Mutating a nanobody against an Acidianus ArnR1-like protein

The target is an ArnR1-like winged helix-turn-helix domain-containing protein from Acidianus.

Target sequence: MSERKGKLSTIKIKIITFLCVGEASFKEIKDNVNLSTDSLKFHLADLQADGIVEITKKRYHLTKEGLLLCNEYSRTNVR

Starting nanobody, numbered sequentially rather than by an antibody scheme: DVQLVESGGGLVQPGGSLRLSCAYSGSISDIVLLDWYRQAPGKERELVAGIGIDDDADADSTNYADSVKGRFTISRDSAKNTVYLQMNSLKPEDTAVYYCNALASESRRQVNYWGQGTQVTVSS

Modelled complex:
Amino acid sequence: MSERKGKLSTIKIKIITFLCVGEASFKEIKDNVNLSTDSLKFHLADLQADGIVEITKKRYHLTKEGLLLCNEYSRTNVR
Amino acid sequence: DVQLVESGGGLVQPGGSLRLSCAYSGSISDIVLLDWYRQAPGKERELVAGIGIDDDADADSTNYADSVKGRFTISRDSAKNTVYLQMNSLKPEDTAVYYCNALASESRRQVNYWGQGTQVTVSS
Repeated sequence: MSERKGKLSTIKIKIITFLCVGEASFKEIKDNVNLSTDSLKFHLADLQADGIVEITKKRYHLTKEGLLLCNEYSRTNVR
Repeated sequence: DVQLVESGGGLVQPGGSLRLSCAYSGSISDIVLLDWYRQAPGKERELVAGIGIDDDADADSTNYADSVKGRFTISRDSAKNTVYLQMNSLKPEDTAVYYCNALASESRRQVNYWGQGTQVTVSS
């Protein structure tokens, strides 16, 4: 994968994995990944800047790039 | 675009109360989250309280910093496009400029909008 994408944190991976199954509101993401509001705002802004996440009609979803990452994490997840 | 105007700050004695207001206007249907932050001199801006706006949610979702739980209450009057912060049992450490923030969904991006701030001073 791209060297630019190799720095995804565990928190960002949790967010991507959660959105892998569909779009979600801010509250739904926050409750699932158990983050403070500020932490989630920060990580979503980073994922947005990296072209992994978008928001449409107040719901967050993965981009095509985000879906590729989500599928990659599913293949490598042994648990 | 979203515009935010805070009001209600002032000087109050310890143990006193204040109610801050934040009037929001513009593209208000795009607002995802309305938050109060504060910044004391020499400190970083910190989240105080937030309220989530989700048309499909069972109820408004609220959250508070541990330092204000039980003393501060965030609420929203959608008919007046205003979010409030009721601050009770005020302490000197609550002294700060309080800012209203809106997180909005615009052109497939989340965008932050900030008010100009209102000063709260808790002093004898």

All structures and outcomes here come from predicting each complex and scoring its interface, not from measurement.

1. N112E changes a CDR3 asparagine that only grazes target Lys41. The variant ranks better than the start and becomes the working design. Glu112 forms a salt bridge with that lysine, and the charge pairing probably outweighs the contacts lost elsewhere, including a hydrogen bond from binder Asn63 to target Thr37.

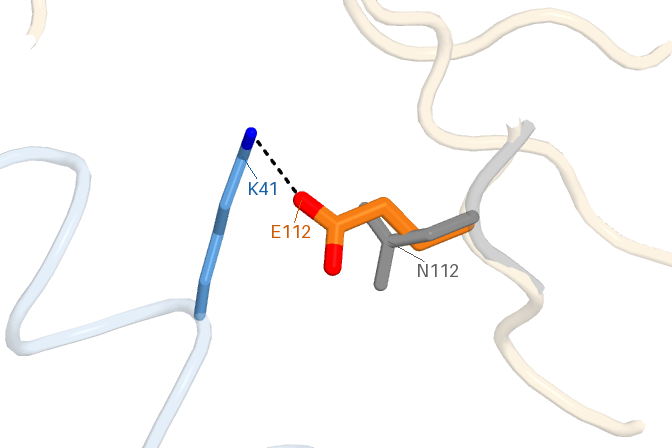
N112E is shown with the old side chain in gray, the new one in orange and target Lys41 in blue. Each close-up shows one of several predicted models, with close polar atoms joined by dashes; some don't hold up in repeat predictions, and the text doesn't count them.

2. I53V shortens a CDR2 side chain that lightly brushes target Lys58. The ranking is essentially unchanged, and the working design keeps Ile53. Valine makes the same faint contact, suggesting that the extra methyl group contributes little in this pose.

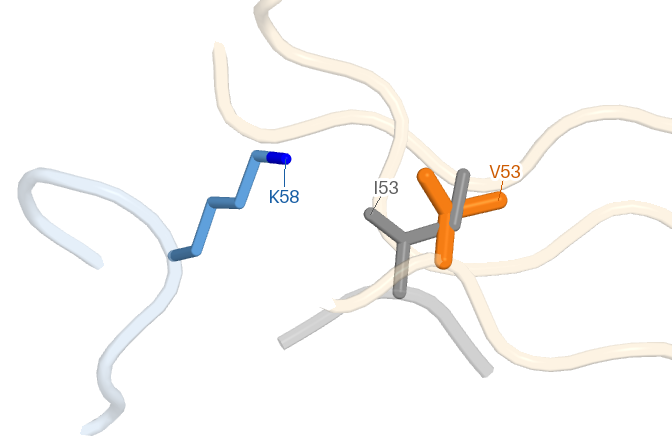
I53V is shown beside target Lys58.

3. R108G removes a CDR3 side chain that packs against target Glu54 and forms a salt bridge with it. This variant is inferior by the score and is set aside. Gly108 retains a main-chain hydrogen bond to target Ile55 but loses the Glu54 contacts, which is the likely cost.

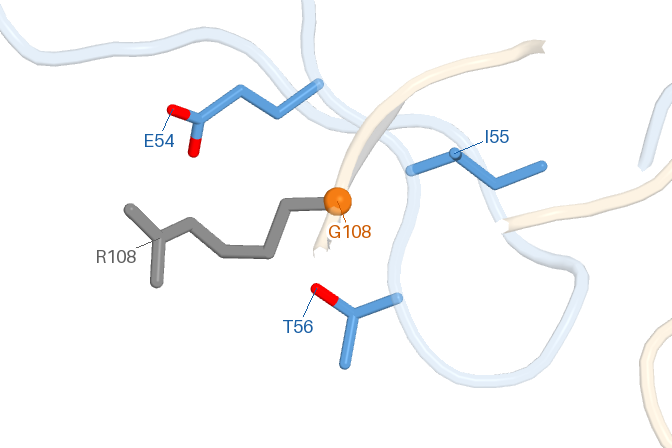
R108G is shown with target Glu54, Ile55 and Thr56.

4. V32E puts an acid in place of a CDR1 valine resting against target Lys58. It ranks far worse, and no reliable binding pose emerges. Although glutamate can pair with lysine, much of a lysine side chain is hydrocarbon, so this position may need nonpolar packing more than an opposite charge.

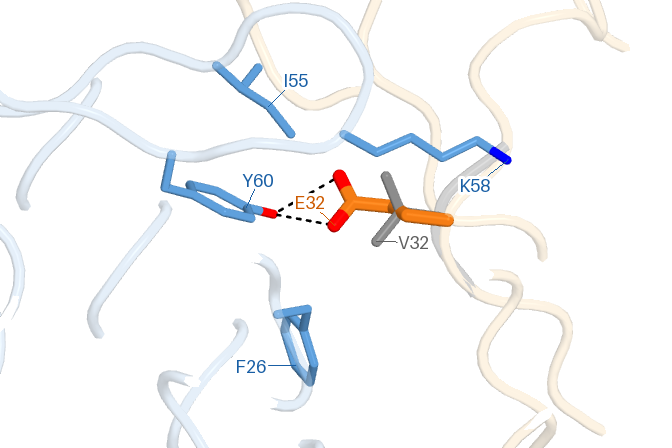
V32E is shown with target Phe26, Ile55, Lys58 and Tyr60.

5. D54A removes a CDR2 negative charge lying close to another, target Glu28. The result is far inferior by the score, and the binder cannot be placed with confidence. Easing repulsion would ordinarily help, so this contact does not explain the drop.

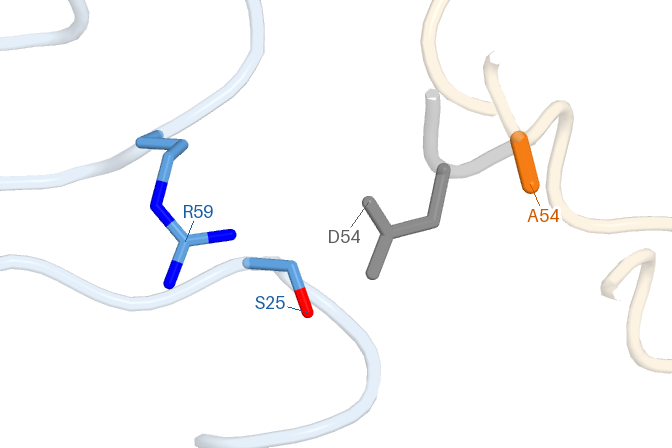
D54A is laid onto the working design's pose, near target Ser25 and Arg59.

6. I31R alters a CDR1 residue whose backbone hydrogen-bonds to target Lys58. The variant ranks far worse and has no dependable pose. Arginine could in principle keep the backbone bond, but its positive charge may be unwelcome so near the lysine.

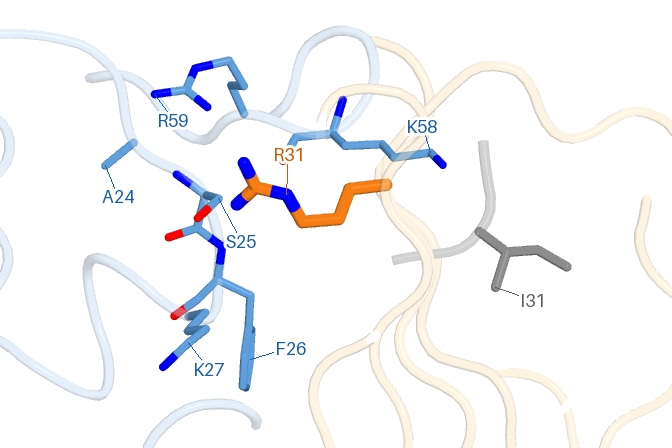
I31R is overlaid on the working design's pose, with target residues including Phe26, Lys27, Lys58 and Arg59.

7. V32I/L103F enlarges two hydrophobic residues: Val32 in CDR1, which contacts target Lys58, and Leu103 in CDR3, which lies against target Phe26 and Lys41. The pair is superior by the score, and both mutations join the working design. Ile32 now reaches target Phe26 as well as Lys58, while Phe103 keeps the leucine's partners. Fuller packing around target Phe26 is a plausible reason, though other contacts also shift and neither mutation can be credited alone.

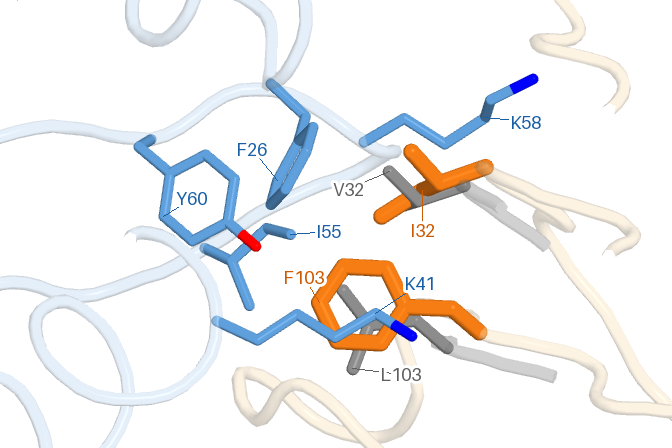
V32I/L103F is shown with target Phe26, Lys41, Ile55, Lys58 and Tyr60.

8. R108L substitutes a hydrophobic residue for the arginine paired with target Glu54. It ranks far worse than the working design. Leu108 merely skims target Gln48, and binder Ile32 loses its contact with target Phe26. Without the salt bridge, the binder seems to sit less snugly.

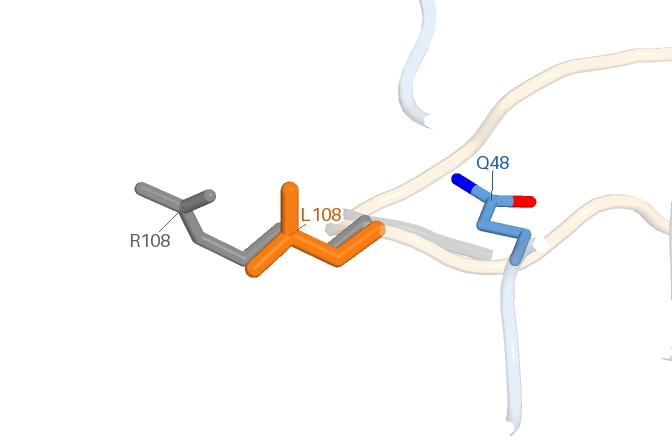
R108L is shown near target Gln48, with the previous binder laid onto the new pose.

9. R109T replaces the next CDR3 arginine, which makes only glancing contact with target Gln48 and Ile55. This variant ranks better and becomes the working design. Thr109 itself hardly meets target Gln48, but binder Ile32 gains packing against target Ile55 and Tyr60, and binder Ile53 trades a backbone hydrogen bond to target Lys58 for packing. The benefit is probably indirect, with the smaller residue letting other loops settle.

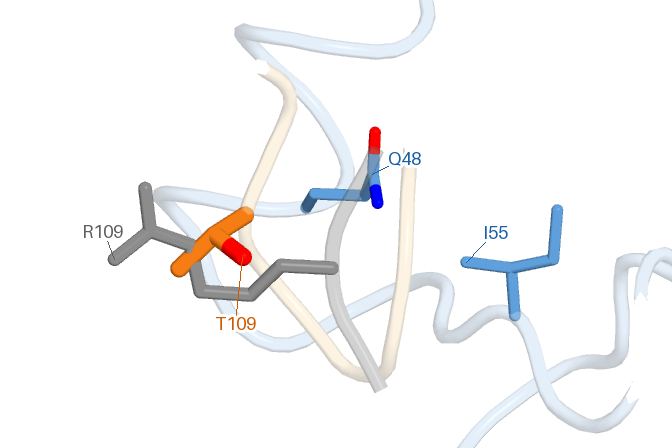
R109T is shown with target Gln48 and Ile55.

10. I31D introduces a negative charge where the CDR1 backbone bonds to target Lys58. By the score it is far inferior, and its pose is uncertain. Since arginine also fares badly here, charge repulsion cannot be the whole explanation. The loop may need a nonpolar residue to hold its shape.

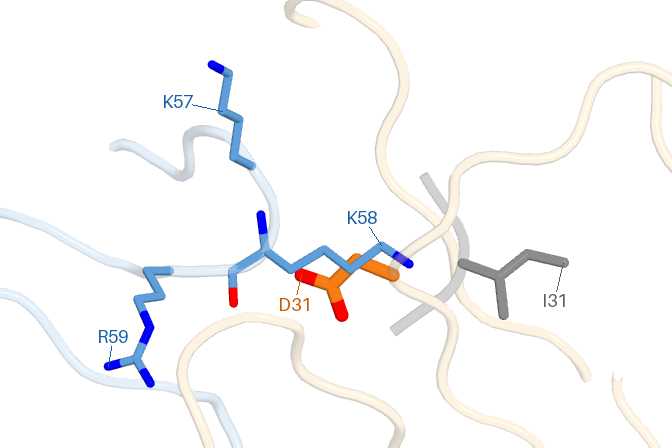
I31D is laid onto the working design's pose, beside target Lys57, Lys58 and Arg59.

11. S29N/S105R changes two serines. Ser29 in CDR1 scarcely reaches target Lys58, whereas Ser105 in CDR3 hydrogen-bonds to target Gln48 and sits against target Ile55. The variant ranks far worse, with no convincing pose. Arginine may be too large for the space Ser105 occupies, but the two effects cannot be separated.

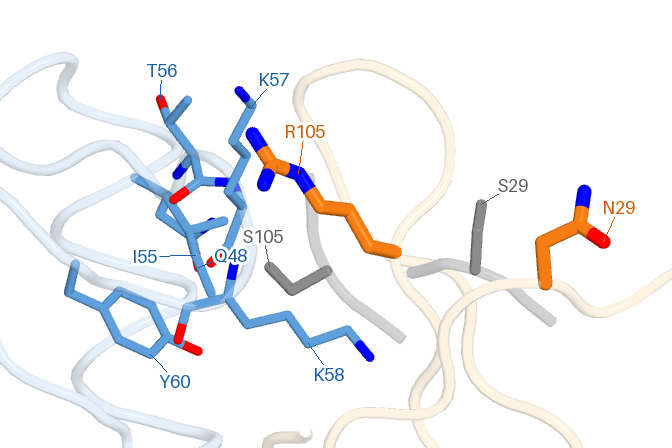
S29N/S105R is overlaid on the working design's pose, with target residues including Gln48, Ile55 and Lys58.

12. D54Y replaces the CDR2 aspartate, which now contacts target Ser25 and forms a salt bridge with target Arg59 while remaining near Glu28. The outcome is far inferior by the score. Tyr54 leans on target Lys27 instead, and binder Ile32 and Ile53 lose packing. Together with the alanine result, this suggests that a small acidic group is worth keeping despite the like charge nearby.

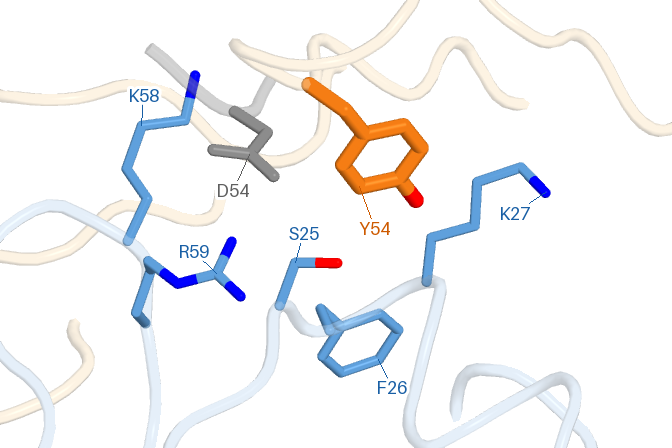
D54Y is shown with target Ser25, Phe26, Lys27, Lys58 and Arg59.

13. A104R/R108G moves an arginine within CDR3. Ala104 has no consistent target contact, while Arg108 now lies along target Gln48, Gly51 and Glu54 and keeps its salt bridge. The combination ranks far worse. Arg104 finds no stable partner, Gly108 makes only faint contacts, and binder Ser105 and Ser107 lose hydrogen bonds to the target. The new arginine apparently cannot stand in for the old one.

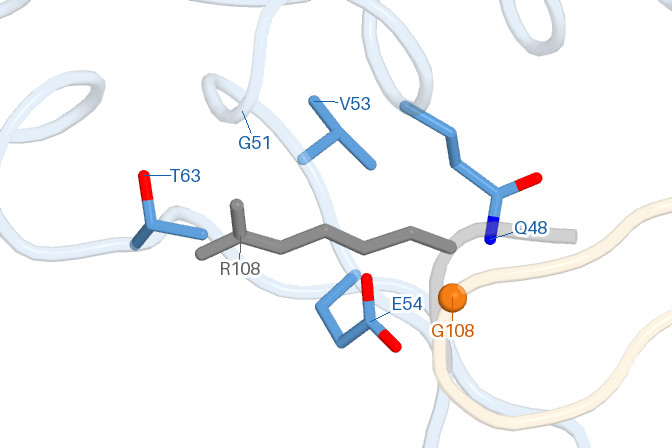
The R108G mutation of this pair is shown with target Gln48, Gly51, Val53, Glu54 and Thr63.

14. R108G, alone on the current working design, removes the same side chain from target Gln48, Gly51 and Glu54. It ranks far worse, so a large drop does not require A104R. Gly108 only brushes target Gln48 and Ile55, and binder Ile32 and Ile53 lose packing. The penalty exceeds that in variant 3, perhaps because the arginine now covers more of the target.

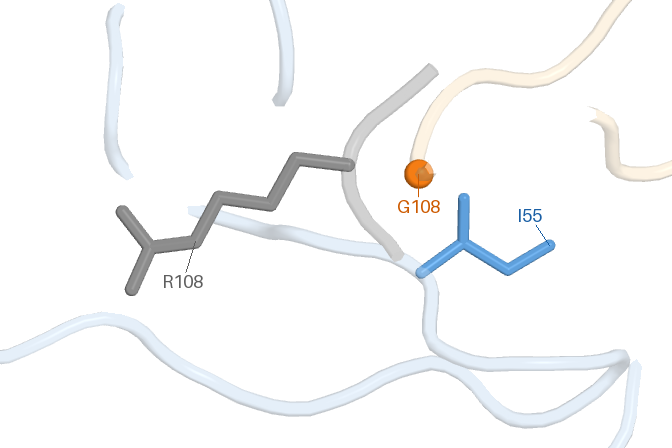
R108G is shown near target Ile55, with the previous binder laid onto the new pose.

15. N101Y/R108S changes Asn101, a CDR3 residue just within reach of target Lys41, along with the arginine paired with target Glu54. The variant is far inferior by the score. Tyr101 packs against and hydrogen-bonds to the lysine, but Ser108 makes only marginal contacts. The missing salt bridge is the likelier cause, although the tyrosine's own effect remains unknown.

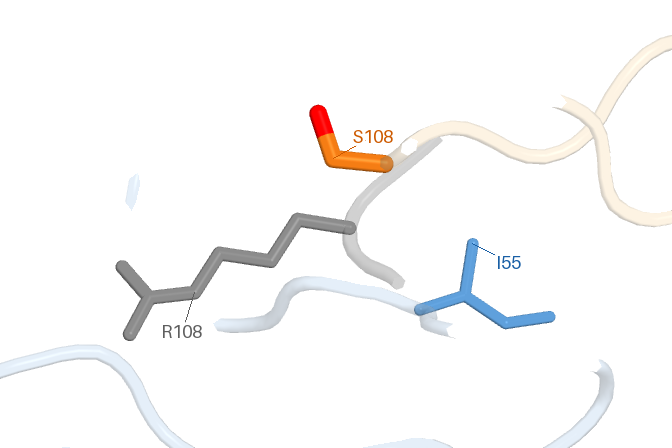
The R108S mutation of this pair is shown near target Ile55, with the previous binder laid onto the new pose.

16. R108F puts an aromatic ring where arginine meets target Gln48, Gly51 and Glu54. It ranks far worse. Phe108 offers only a backbone hydrogen bond to target Gln48, and binder Ile32 loses contact with target Ile55 and Tyr60. New polar contacts elsewhere do not compensate, and bulk appears to be no substitute for arginine's reach and charge.

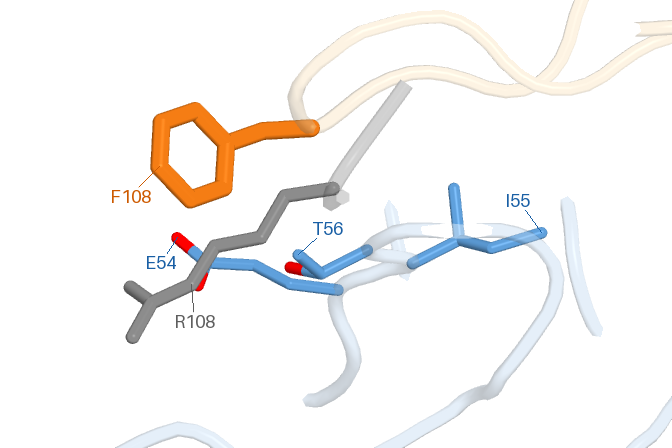
R108F is shown with target Glu54, Ile55 and Thr56, with the previous binder laid onto the new pose.

17. D55E lengthens a CDR2 acid that both packs against target Lys58 and forms a salt bridge with it. The variant is inferior by the score. Glu55 keeps the bridge but not the packing, and binder Ile32 and Ile53 lose packing too. The extra methylene probably disturbs the close fit around the lysine.

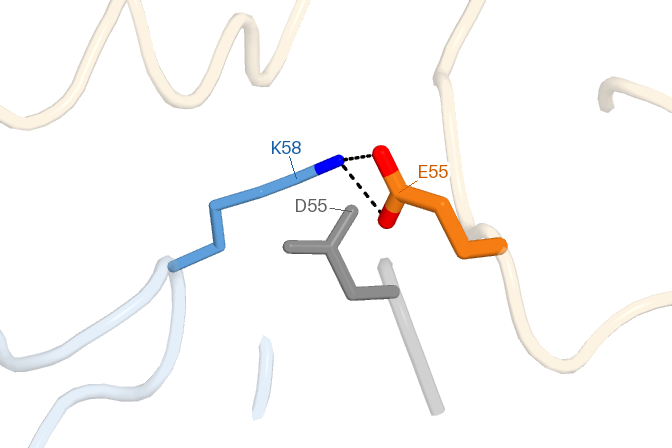
D55E is shown beside target Lys58.

18. D35W/Q110W introduces two tryptophans. Asp35 in CDR1 grazes target Thr37 and Lys41, while Gln110 in CDR3 rests on target Ala45 and hydrogen-bonds to target Gln48 and the Lys41 backbone. The pair ranks far worse and yields no trustworthy pose. Crowding or loss of the glutamine's hydrogen bonds could be responsible, and neither mutation can be singled out.

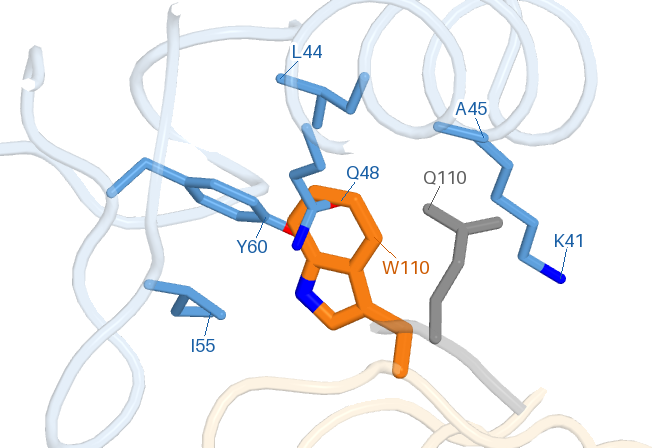
The Q110W mutation is laid onto the working design's pose, with target residues including Lys41, Ala45 and Gln48.

19. I31V trims the CDR1 isoleucine whose backbone bonds to target Lys58. It ranks about level with the working design, which keeps Ile31. Val31 has only slight contact with the lysine. Because valine is tolerated while arginine and aspartate are not, a branched nonpolar side chain may matter more here than the hydrogen bond.

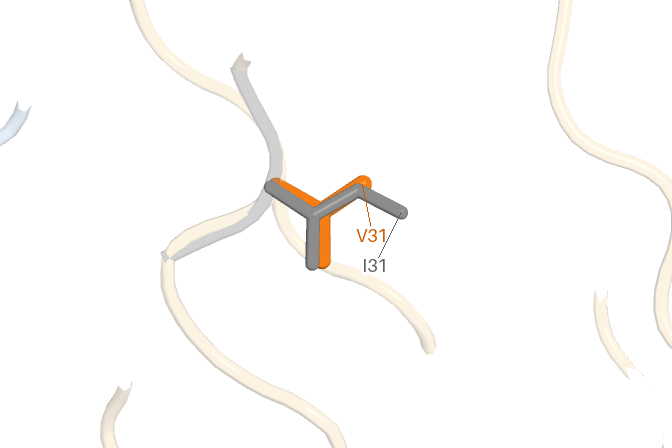
I31V is shown with no target residue close enough to be drawn.

The best design overall is variant 9, which carries V32I/L103F/R109T/N112E. It ranks far better than the start, and its interface is predicted with confidence.

Final sequence: DVQLVESGGGLVQPGGSLRLSCAYSGSISDIILLDWYRQAPGKERELVAGIGIDDDADADSTNYADSVKGRFTISRDSAKNTVYLQMNSLKPEDTAVYYCNAFASESRTQVEYWGQGTQVTVSS

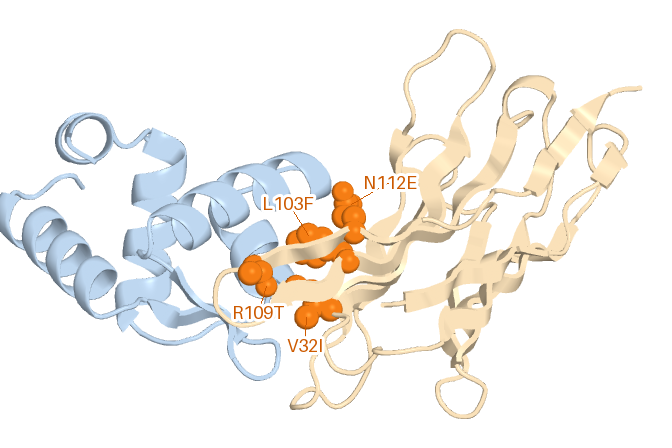
The whole final complex is shown with the target in pale blue, the binder in pale orange and the side chains that differ from the start as orange spheres.

Against this target, the predictions favor a hydrophobic center surrounded by well-placed charges. Binder Ile32, Leu33 and Phe103 gather around target Phe26, with Ile32 also reaching target Ile55, Lys58 and Tyr60. Binder Asp54, Asp55 and Glu112 supply acids for target Arg59, Lys58 and Lys41, respectively, and the shorter acid is preferred at binder position 55. The best-supported requirement is binder Arg108 opposite target Glu54, since every variant lacking it ranks worse.

The modelled interface also uses hydrogen bonds from binder Ser105, Gln110 and the Ser107 backbone to target Gln48, and from framework Tyr37 to target Asp38 and Lys41, though none of these binder residues is tested alone. Away from the main side-chain contacts, the predictions favor isoleucine or valine at binder position 31 and threonine over arginine at 109.

They disfavor charged residues at binder position 31, glutamate at 32, and loss of the aspartate at 54. Large residues at 35, 105 and 110 also call for caution, although that evidence comes only from paired mutations.